# Editing a nanobody against a DUF2508 domain-containing protein

Target sequence: MLQTPSKTTRTLLSPRIPRDNEHERYHPELEEELKECLFCLRRNAMMFDLEVDSDLIEQRIYERQALLCRYRYLLARARELGLHTILKKYQPIG

Starting nanobody: EVQLVESGGGVVQPGGSLRLSCVASRIELSMNSNAWYRQTPGNQRDWLATIYFSGNIKYADSVKGRFTVSRDNAKNTVYLQMNSLRPEDTALYYCRDTFKDYWGQGTLVTVSS

Co-folded model of the target and the binder:
Amino acid sequence: MLQTPSKTTRTLLSPRIPRDNEHERYHPELEEELKECLFCLRRNAMMFDLEVDSDLIEQRIYERQALLCRYRYLLARARELGLHTILKKYQPIG
Amino acid sequence: EVQLVESGGGVVQPGGSLRLSCVASRIELSMNSNAWYRQTPGNQRDWLATIYFSGNIKYADSVKGRFTVSRDNAKNTVYLQMNSLRPEDTALYYCRDTFKDYWGQGTLVTVSS
Repeated sequence: MLQTPSKTTRTLLSPRIPRDNEHERYHPELEEELKECLFCLRRNAMMFDLEVDSDLIEQRIYERQALLCRYRYLLARARELGLHTILKKYQPIG
Repeated sequence: EVQLVESGGGVVQPGGSLRLSCVASRIELSMNSNAWYRQTPGNQRDWLATIYFSGNIKYADSVKGRFTVSRDNAKNTVYLQMNSLRPEDTALYYCRDTFKDYWGQGTLVTVSS
């Protein structure tokens, strides 16, 4: 853990509520997590279209649902953190 | 409680190598994304590299070619292999689960002759 200066009480959290741009700079990976999740959803859709075995088709359906849950969680994190630029760029799915 | 514990820091000469470890407990790293950061006194934390749940890896330009991230799911551990170290790499290094937003406490790396 990064040791804070003696003037702050929390090492990894801002002592004040961050604004959109400040928090996005502090957590640049949230947008990358959203992009990665969307890439995985796109890949899953491609593999689903190629699948012919009924059990493997069903597997692709459950994989899609899991990825959608992950995407919703990431958007909820963005909303909780007040990241309005990200929320405008990445819309809910389903 | 979730814990991320970094280790492997120390003192090394310029041009040397170190391998940092980040061991997780009460969270499964393979289902999440993991990143390495470093911080020098008086500066903000610098992002270095991320390994995503998909297995995709991204590096900051400042460390490409010198640092390598890997993950051992059986040990619930993420590694940072640092080669060709320079004095400017001296910093507190810490890992982060970027999906759930947990941070380790850090491990100190000093590159000095």

The site is largely helical. Target residues E29, E32, E33 and E36 form an acidic stripe, next to a more hydrophobic patch of C40, L67, Y73 and L74 that also carries R70 and R77. Numbering runs sequentially along each chain, not by an antibody scheme.

All structures and binding changes here are computed, not measured. Every edit is to the binder. Each variant is made from, and compared with, the best design so far, and its edits are dropped unless described as kept.

1. Binder N56, in CDR2, hydrogen-bonds to target E36 and rests against it. What does N56→L do? Predicted binding is essentially unchanged. Leucine only grazes E36, and in the shifted pose binder F53 leaves target C40, so the asparagine's hydrogen bond seems dispensable.

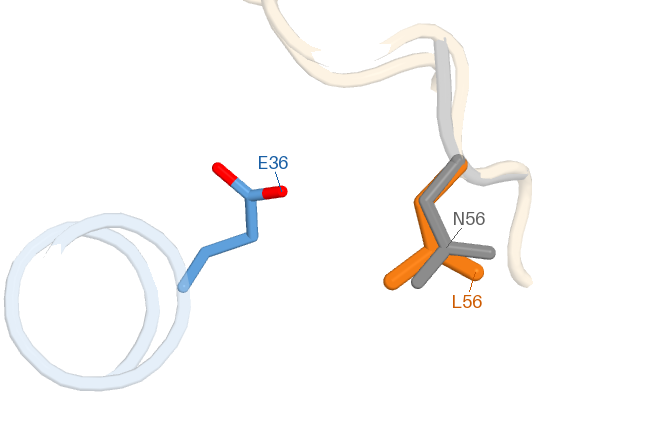
N56→L near target E36, with the old side chain gray, the new one orange and target residues blue, as in every close-up. Here and below, any dashes link polar atoms that lie close in one sampled model; the description keeps to bonds found in a majority of the models.

2. Binder S33 (CDR1) hydrogen-bonds to target E33, Y52 (CDR2) lies along target E32, E33 and E36, and F99 (CDR3) sits against target R70, Y73 and L74. How does S33→E/Y52→K/F99→L fare? Predicted binding is reduced, and no reliable pose emerges. A glutamate facing the acidic stripe and the loss of aromatic rings are plausible causes, but cannot be separated.

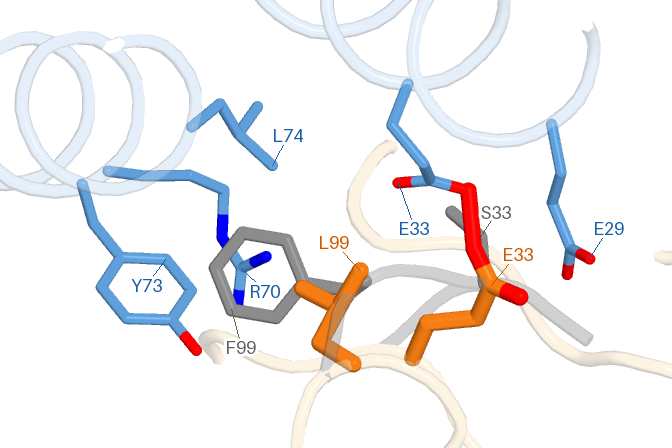
F99→L and S33→E with target E29, E33, R70, Y73 and L74.

3. Binder A35 (CDR1) brushes target E29, S54 (CDR2) hydrogen-bonds to target E36, and D101 (CDR3) forms a salt bridge with target R77. What follows from A35→K/S54→H/D101→Q? The combination is predicted to diminish binding. Its placement is uncertain, so no single edit can be blamed.

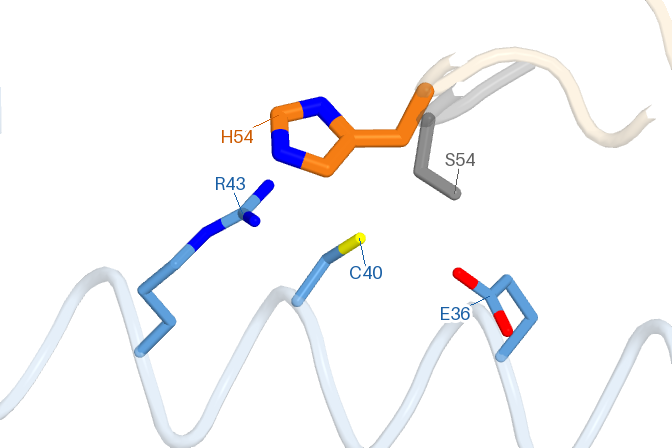
S54→H, overlaid on the earlier pose, with target E36, C40 and R43.

4. Binder K100, in CDR3, leans on target Y73. Does K100→R matter? Predicted binding is improved, and the edit is kept. The pose adjusts, and arginine adds a hydrogen bond to Y73 while still lying against it. Its flat guanidinium group probably suits the tyrosine better than lysine's amine does.

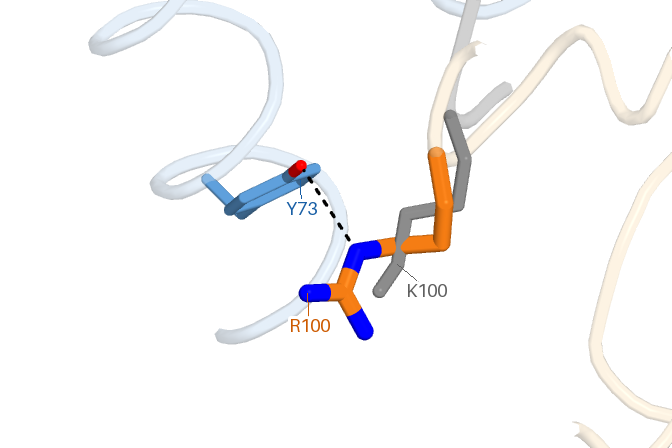
K100→R beside target Y73.

5. Binder Y52 covers target E32, E33 and E36. What happens when Y52→F removes its hydroxyl? Predicted binding stays about the same. Phenylalanine covers the same glutamates despite a shift in pose, suggesting that the ring does most of the work.

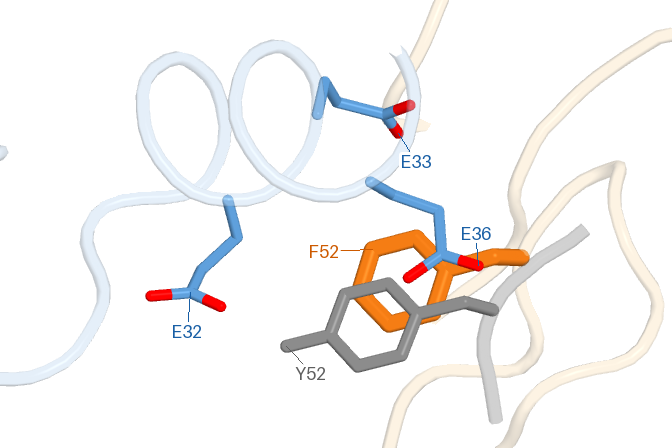
Y52→F with target E32, E33 and E36.

6. Binder K58, in CDR2, forms a salt bridge with target E32. What is the effect of K58→I? It is predicted to diminish binding. Isoleucine makes no lasting contact, and binder N56 stops resting against target E36. The acidic stripe apparently favors a long, positive side chain here.

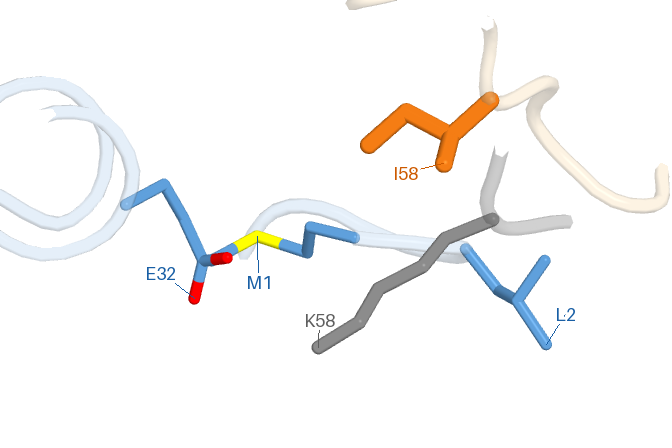
K58→I with target M1, L2 and E32.

7. Binder S54 hydrogen-bonds to target E36. How does S54→N compare? Predicted binding is reduced, although asparagine keeps that bond and also reaches target C40. The contacts do not explain the loss, though the shifted pose may mean that the larger residue fits less comfortably.

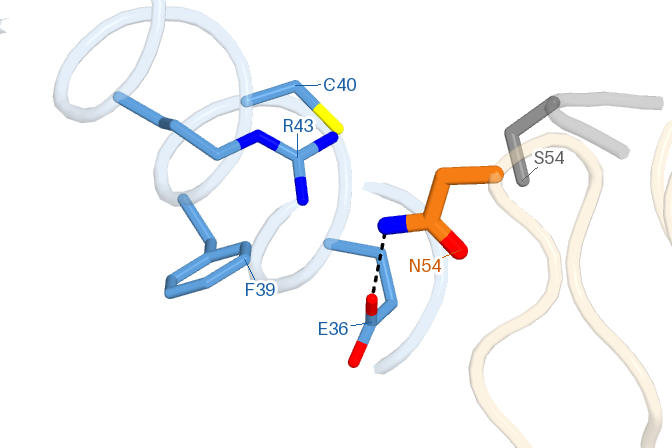
S54→N with target E36, F39, C40 and R43.

8. In the best design so far, binder D101 only skims target R77. What comes of D101→G? This edit is predicted to boost binding and is kept. Glycine also skims R77, and as the pose moves, binder R100 loses its contacts with target Y73. The contacts do not account for the gain. Extra backbone freedom, or one less negative charge near an acidic surface, might.

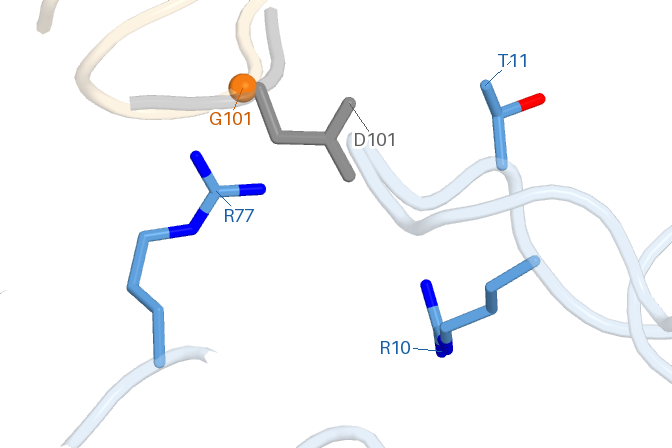
D101→G with target R10, T11 and R77.

9. Binder F53 (CDR2) nestles among target C37, C40, L67 and R70, and N56 bonds to target E36. Binder R96 (CDR3) forms a salt bridge with target E29, though it lies near the like-charged R77. What does F53→S/N56→Y/R96→G do? Predicted binding is sharply reduced, with no dependable pose. Removing both a hydrophobic anchor and a charge pair probably hurts, but each edit's share is unknown.

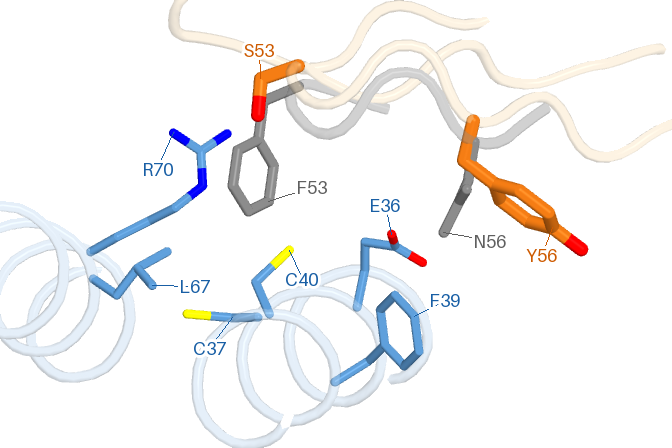
F53→S and N56→Y, overlaid on the earlier pose, with target E36, C37, C40, L67 and R70.

10. Binder Y52 lies over target E32, E33 and E36. How does Y52→R fare among these glutamates? Predicted binding is reduced. Arginine forms salt bridges with target E29 and E33, and binder T50 gains a hydrogen bond to E29, but binder R96 loses its hold on that glutamate. The new charge seems to compete with an existing pairing.

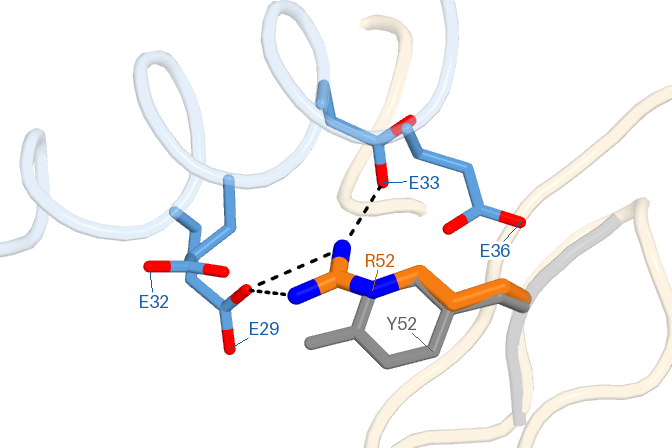
Y52→R with target E29, E32, E33 and E36.

11. Binder R96 pairs with target E29 while sitting close to target R77. What results from R96→N? The model predicts diminished binding. Asparagine finds no stable partner, and binder Y37 loses its hydrogen bond to E29. The salt bridge is probably worth more than any repulsion from R77 costs.

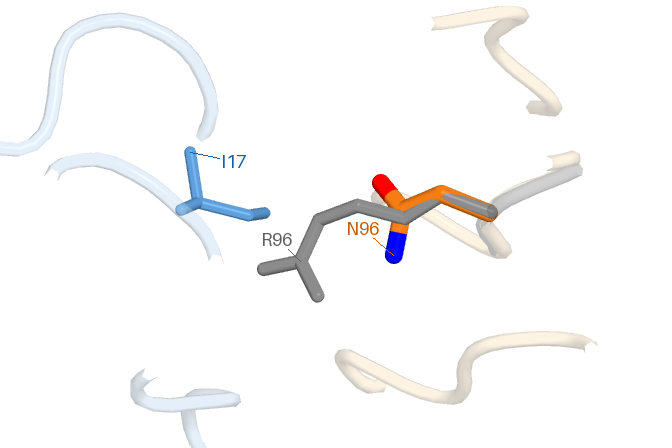
R96→N with target I17.

12. Binder N56 touches and hydrogen-bonds to target E36. What about N56→T? Predicted binding is improved, so threonine is kept. It preserves both interactions, and in the new pose binder R96 gains a salt bridge to target D20, R45 meets target P18, and R100 returns to target Y73. Since leucine made little difference here, the gain may come from a compact polar residue letting the whole binder settle differently.

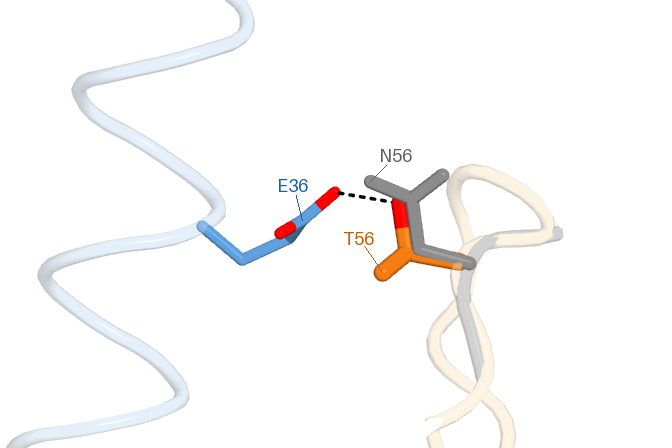
N56→T beside target E36.

13. Binder F53 now rests against target C40, L67 and R70. What does F53→R bring? Predicted binding is greatly reduced. Arginine gives up C40 and L67 and puts its positive charge beside R70, while binder Y52 and T56 lose some packing on the acidic stripe. This patch appears to need a hydrophobic side chain.

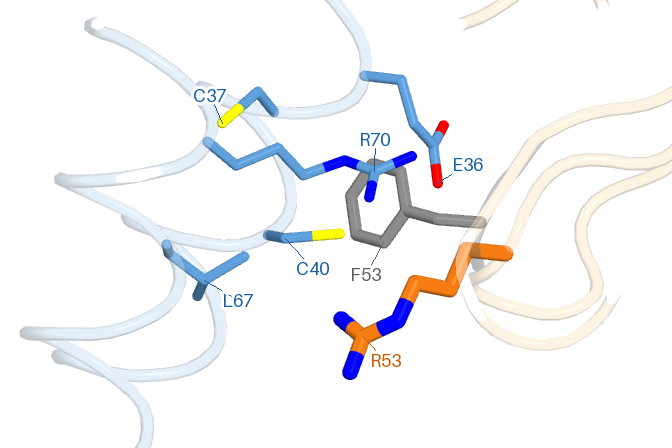
F53→R with target E36, C37, C40, L67 and R70.

14. Binder R96 makes salt bridges to target D20 and E29, with R77 still nearby. How does R96→H perform? It is predicted to diminish binding. Histidine offers only a hydrogen bond to E29, and binder R100 slips off target Y73. Like asparagine, it probably lacks the reach and charge to replace arginine.

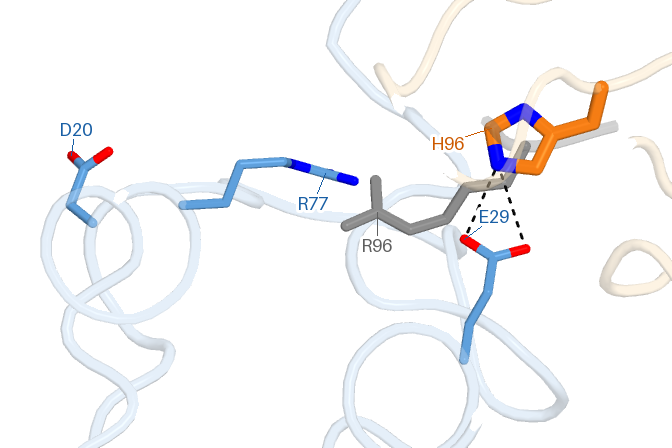
R96→H with target D20, E29 and R77.

15. Binder G101 makes only glancing contact with target D20 and R77. What changes with G101→L? Predicted binding is reduced. Leucine presses against target H27 and R77, but binder T98 and F99 lose their backbone hydrogen bonds to R77. The added bulk seems to push CDR3 out of position.

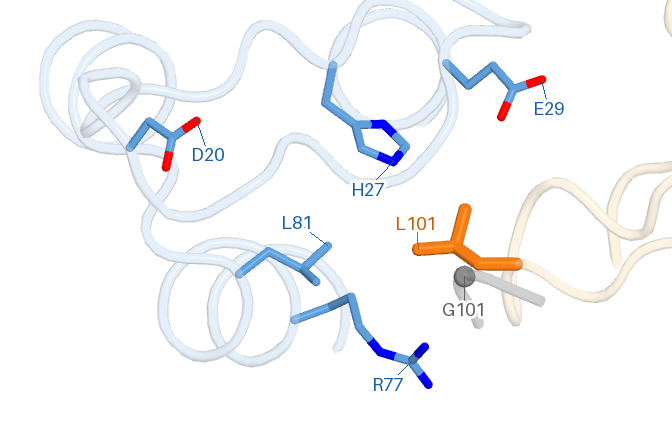
G101→L with target D20, H27, E29, R77 and L81.

16. Binder L29 (CDR1) and I57 (CDR2) have no persistent target contact, and N32 (CDR1) just brushes target R70. What is the outcome of L29→V/N32→S/I57→L? Predicted binding is improved, and all three edits are kept. Their contacts are essentially as before and do not explain the gain. The loops may be better shaped, but no single edit can take the credit.

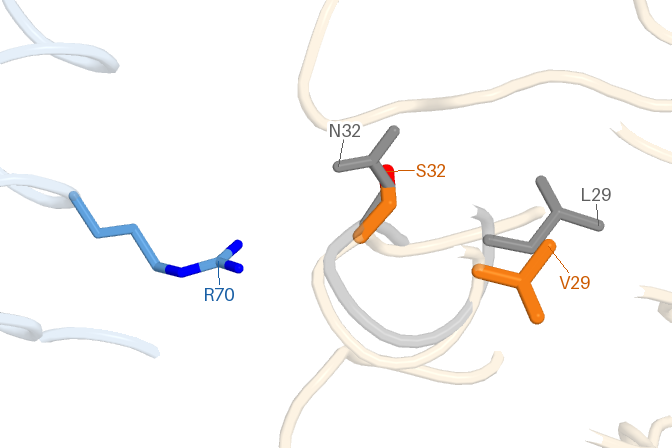
N32→S and L29→V with target R70.

17. Binder F53 sits among target C37, C40, L67 and R70, S54 bonds to target E36, and R96 pairs with target D20 and E29. How does F53→G/S54→N/R96→Y fare? Predicted binding is strongly reduced, and no trustworthy pose is found. Each position has already suffered from a single edit, so several losses may be adding up.

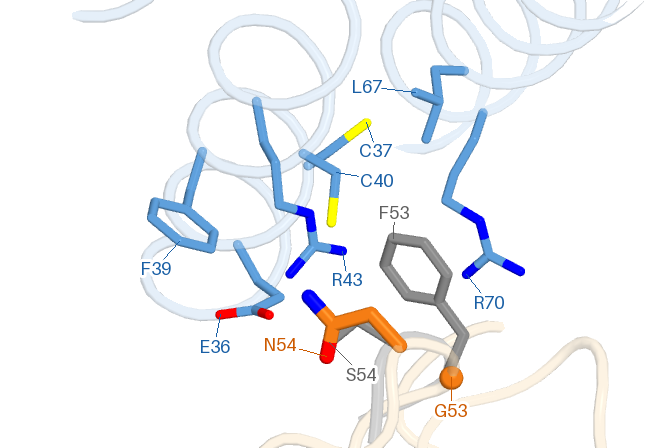
F53→G and S54→N, overlaid on the earlier pose, with target E36, C37, C40, R43, L67 and R70.

18. Binder S33 hydrogen-bonds to target E33, Y52 spans target E32, E33 and E36, and F53 occupies the patch around target L67. What does S33→R/Y52→S/F53→L do? It is predicted to diminish binding severely, leaving the pose unresolved. Losing neighboring rings while crowding a small position could be responsible, though these effects are not isolated.

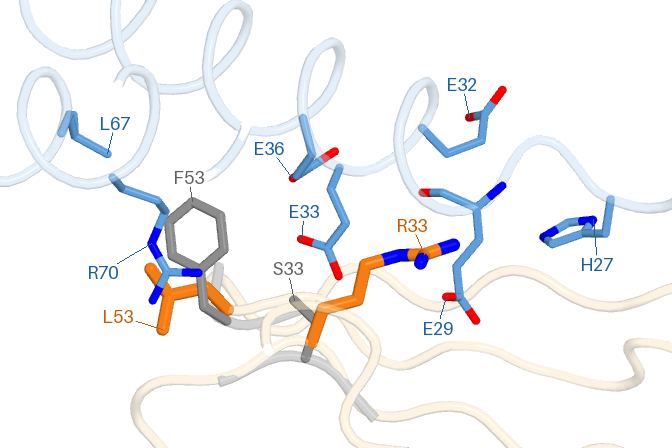
F53→L and S33→R, overlaid on the earlier pose, with target E29, E32, E33, E36, L67 and R70.

19. Binder G101 lies at the fringe of target D20 and R77. What follows from G101→H? Predicted binding is reduced. Histidine hardly reaches target E29 and R77, and in the shifted pose binder Y37 and Q44 lose target H23 and Y26, respectively. As with leucine, a larger residue seems to disturb contacts elsewhere.

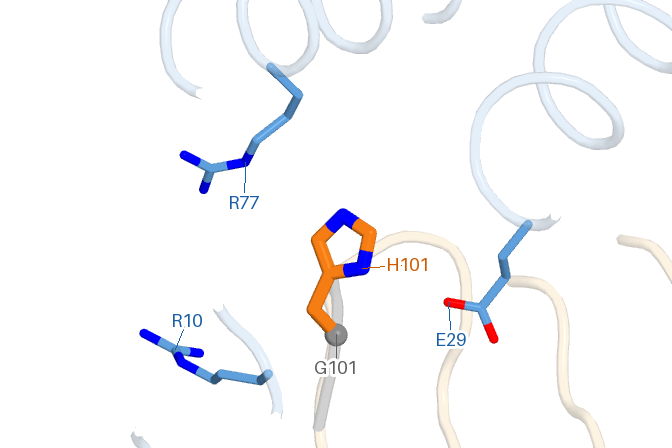
G101→H with target R10, E29 and R77.

The best design overall is variant 16, which carries L29→V/N32→S/N56→T/I57→L/K100→R/D101→G. Its predicted binding is greatly improved over the start, and its interface is modelled with confidence.

Final nanobody: EVQLVESGGGVVQPGGSLRLSCVASRIEVSMSSNAWYRQTPGNQRDWLATIYFSGTLKYADSVKGRFTVSRDNAKNTVYLQMNSLRPEDTALYYCRDTFRGYWGQGTLVTVSS

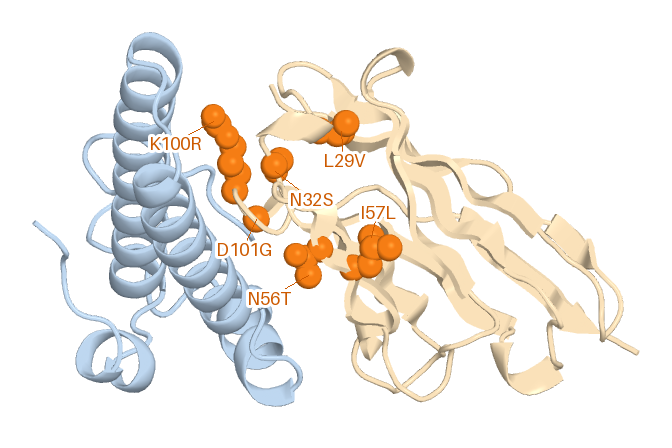
The final complex, with the target pale blue, the binder pale orange and side chains that differ from the start as orange spheres.

What does this target want from a binder? Along the acidic stripe, the predictions favor long positive side chains at binder 96 (arginine, for target D20 and E29) and 58 (lysine, for target E32). They also favor an aromatic ring at 52 and small hydroxyl-bearing residues at 54 and 56, facing target E36.

On the hydrophobic patch, they favor phenylalanine at binder 53, against target C37, C40, L67 and R70, and arginine at 100, beside target Y73. Glycine at 101 appears to leave room for the CDR3 backbone to bond to target R77.

Other modelled contacts were never tested by single edits. Binder S33 and T98 bond to target E33, F99 covers target R70, Y73 and L74, and the M31 backbone bonds to R70. Framework residues Y37, Q44, W47 and W103 meet the stretch containing target H23, Y26 and H27.

The predictions argue against arginine at binder 52 or 53, bulk at 101, asparagine at 54, and giving up the charge at 58 or 96. An added contact can come at the expense of others, so each edit is best judged by the whole interface.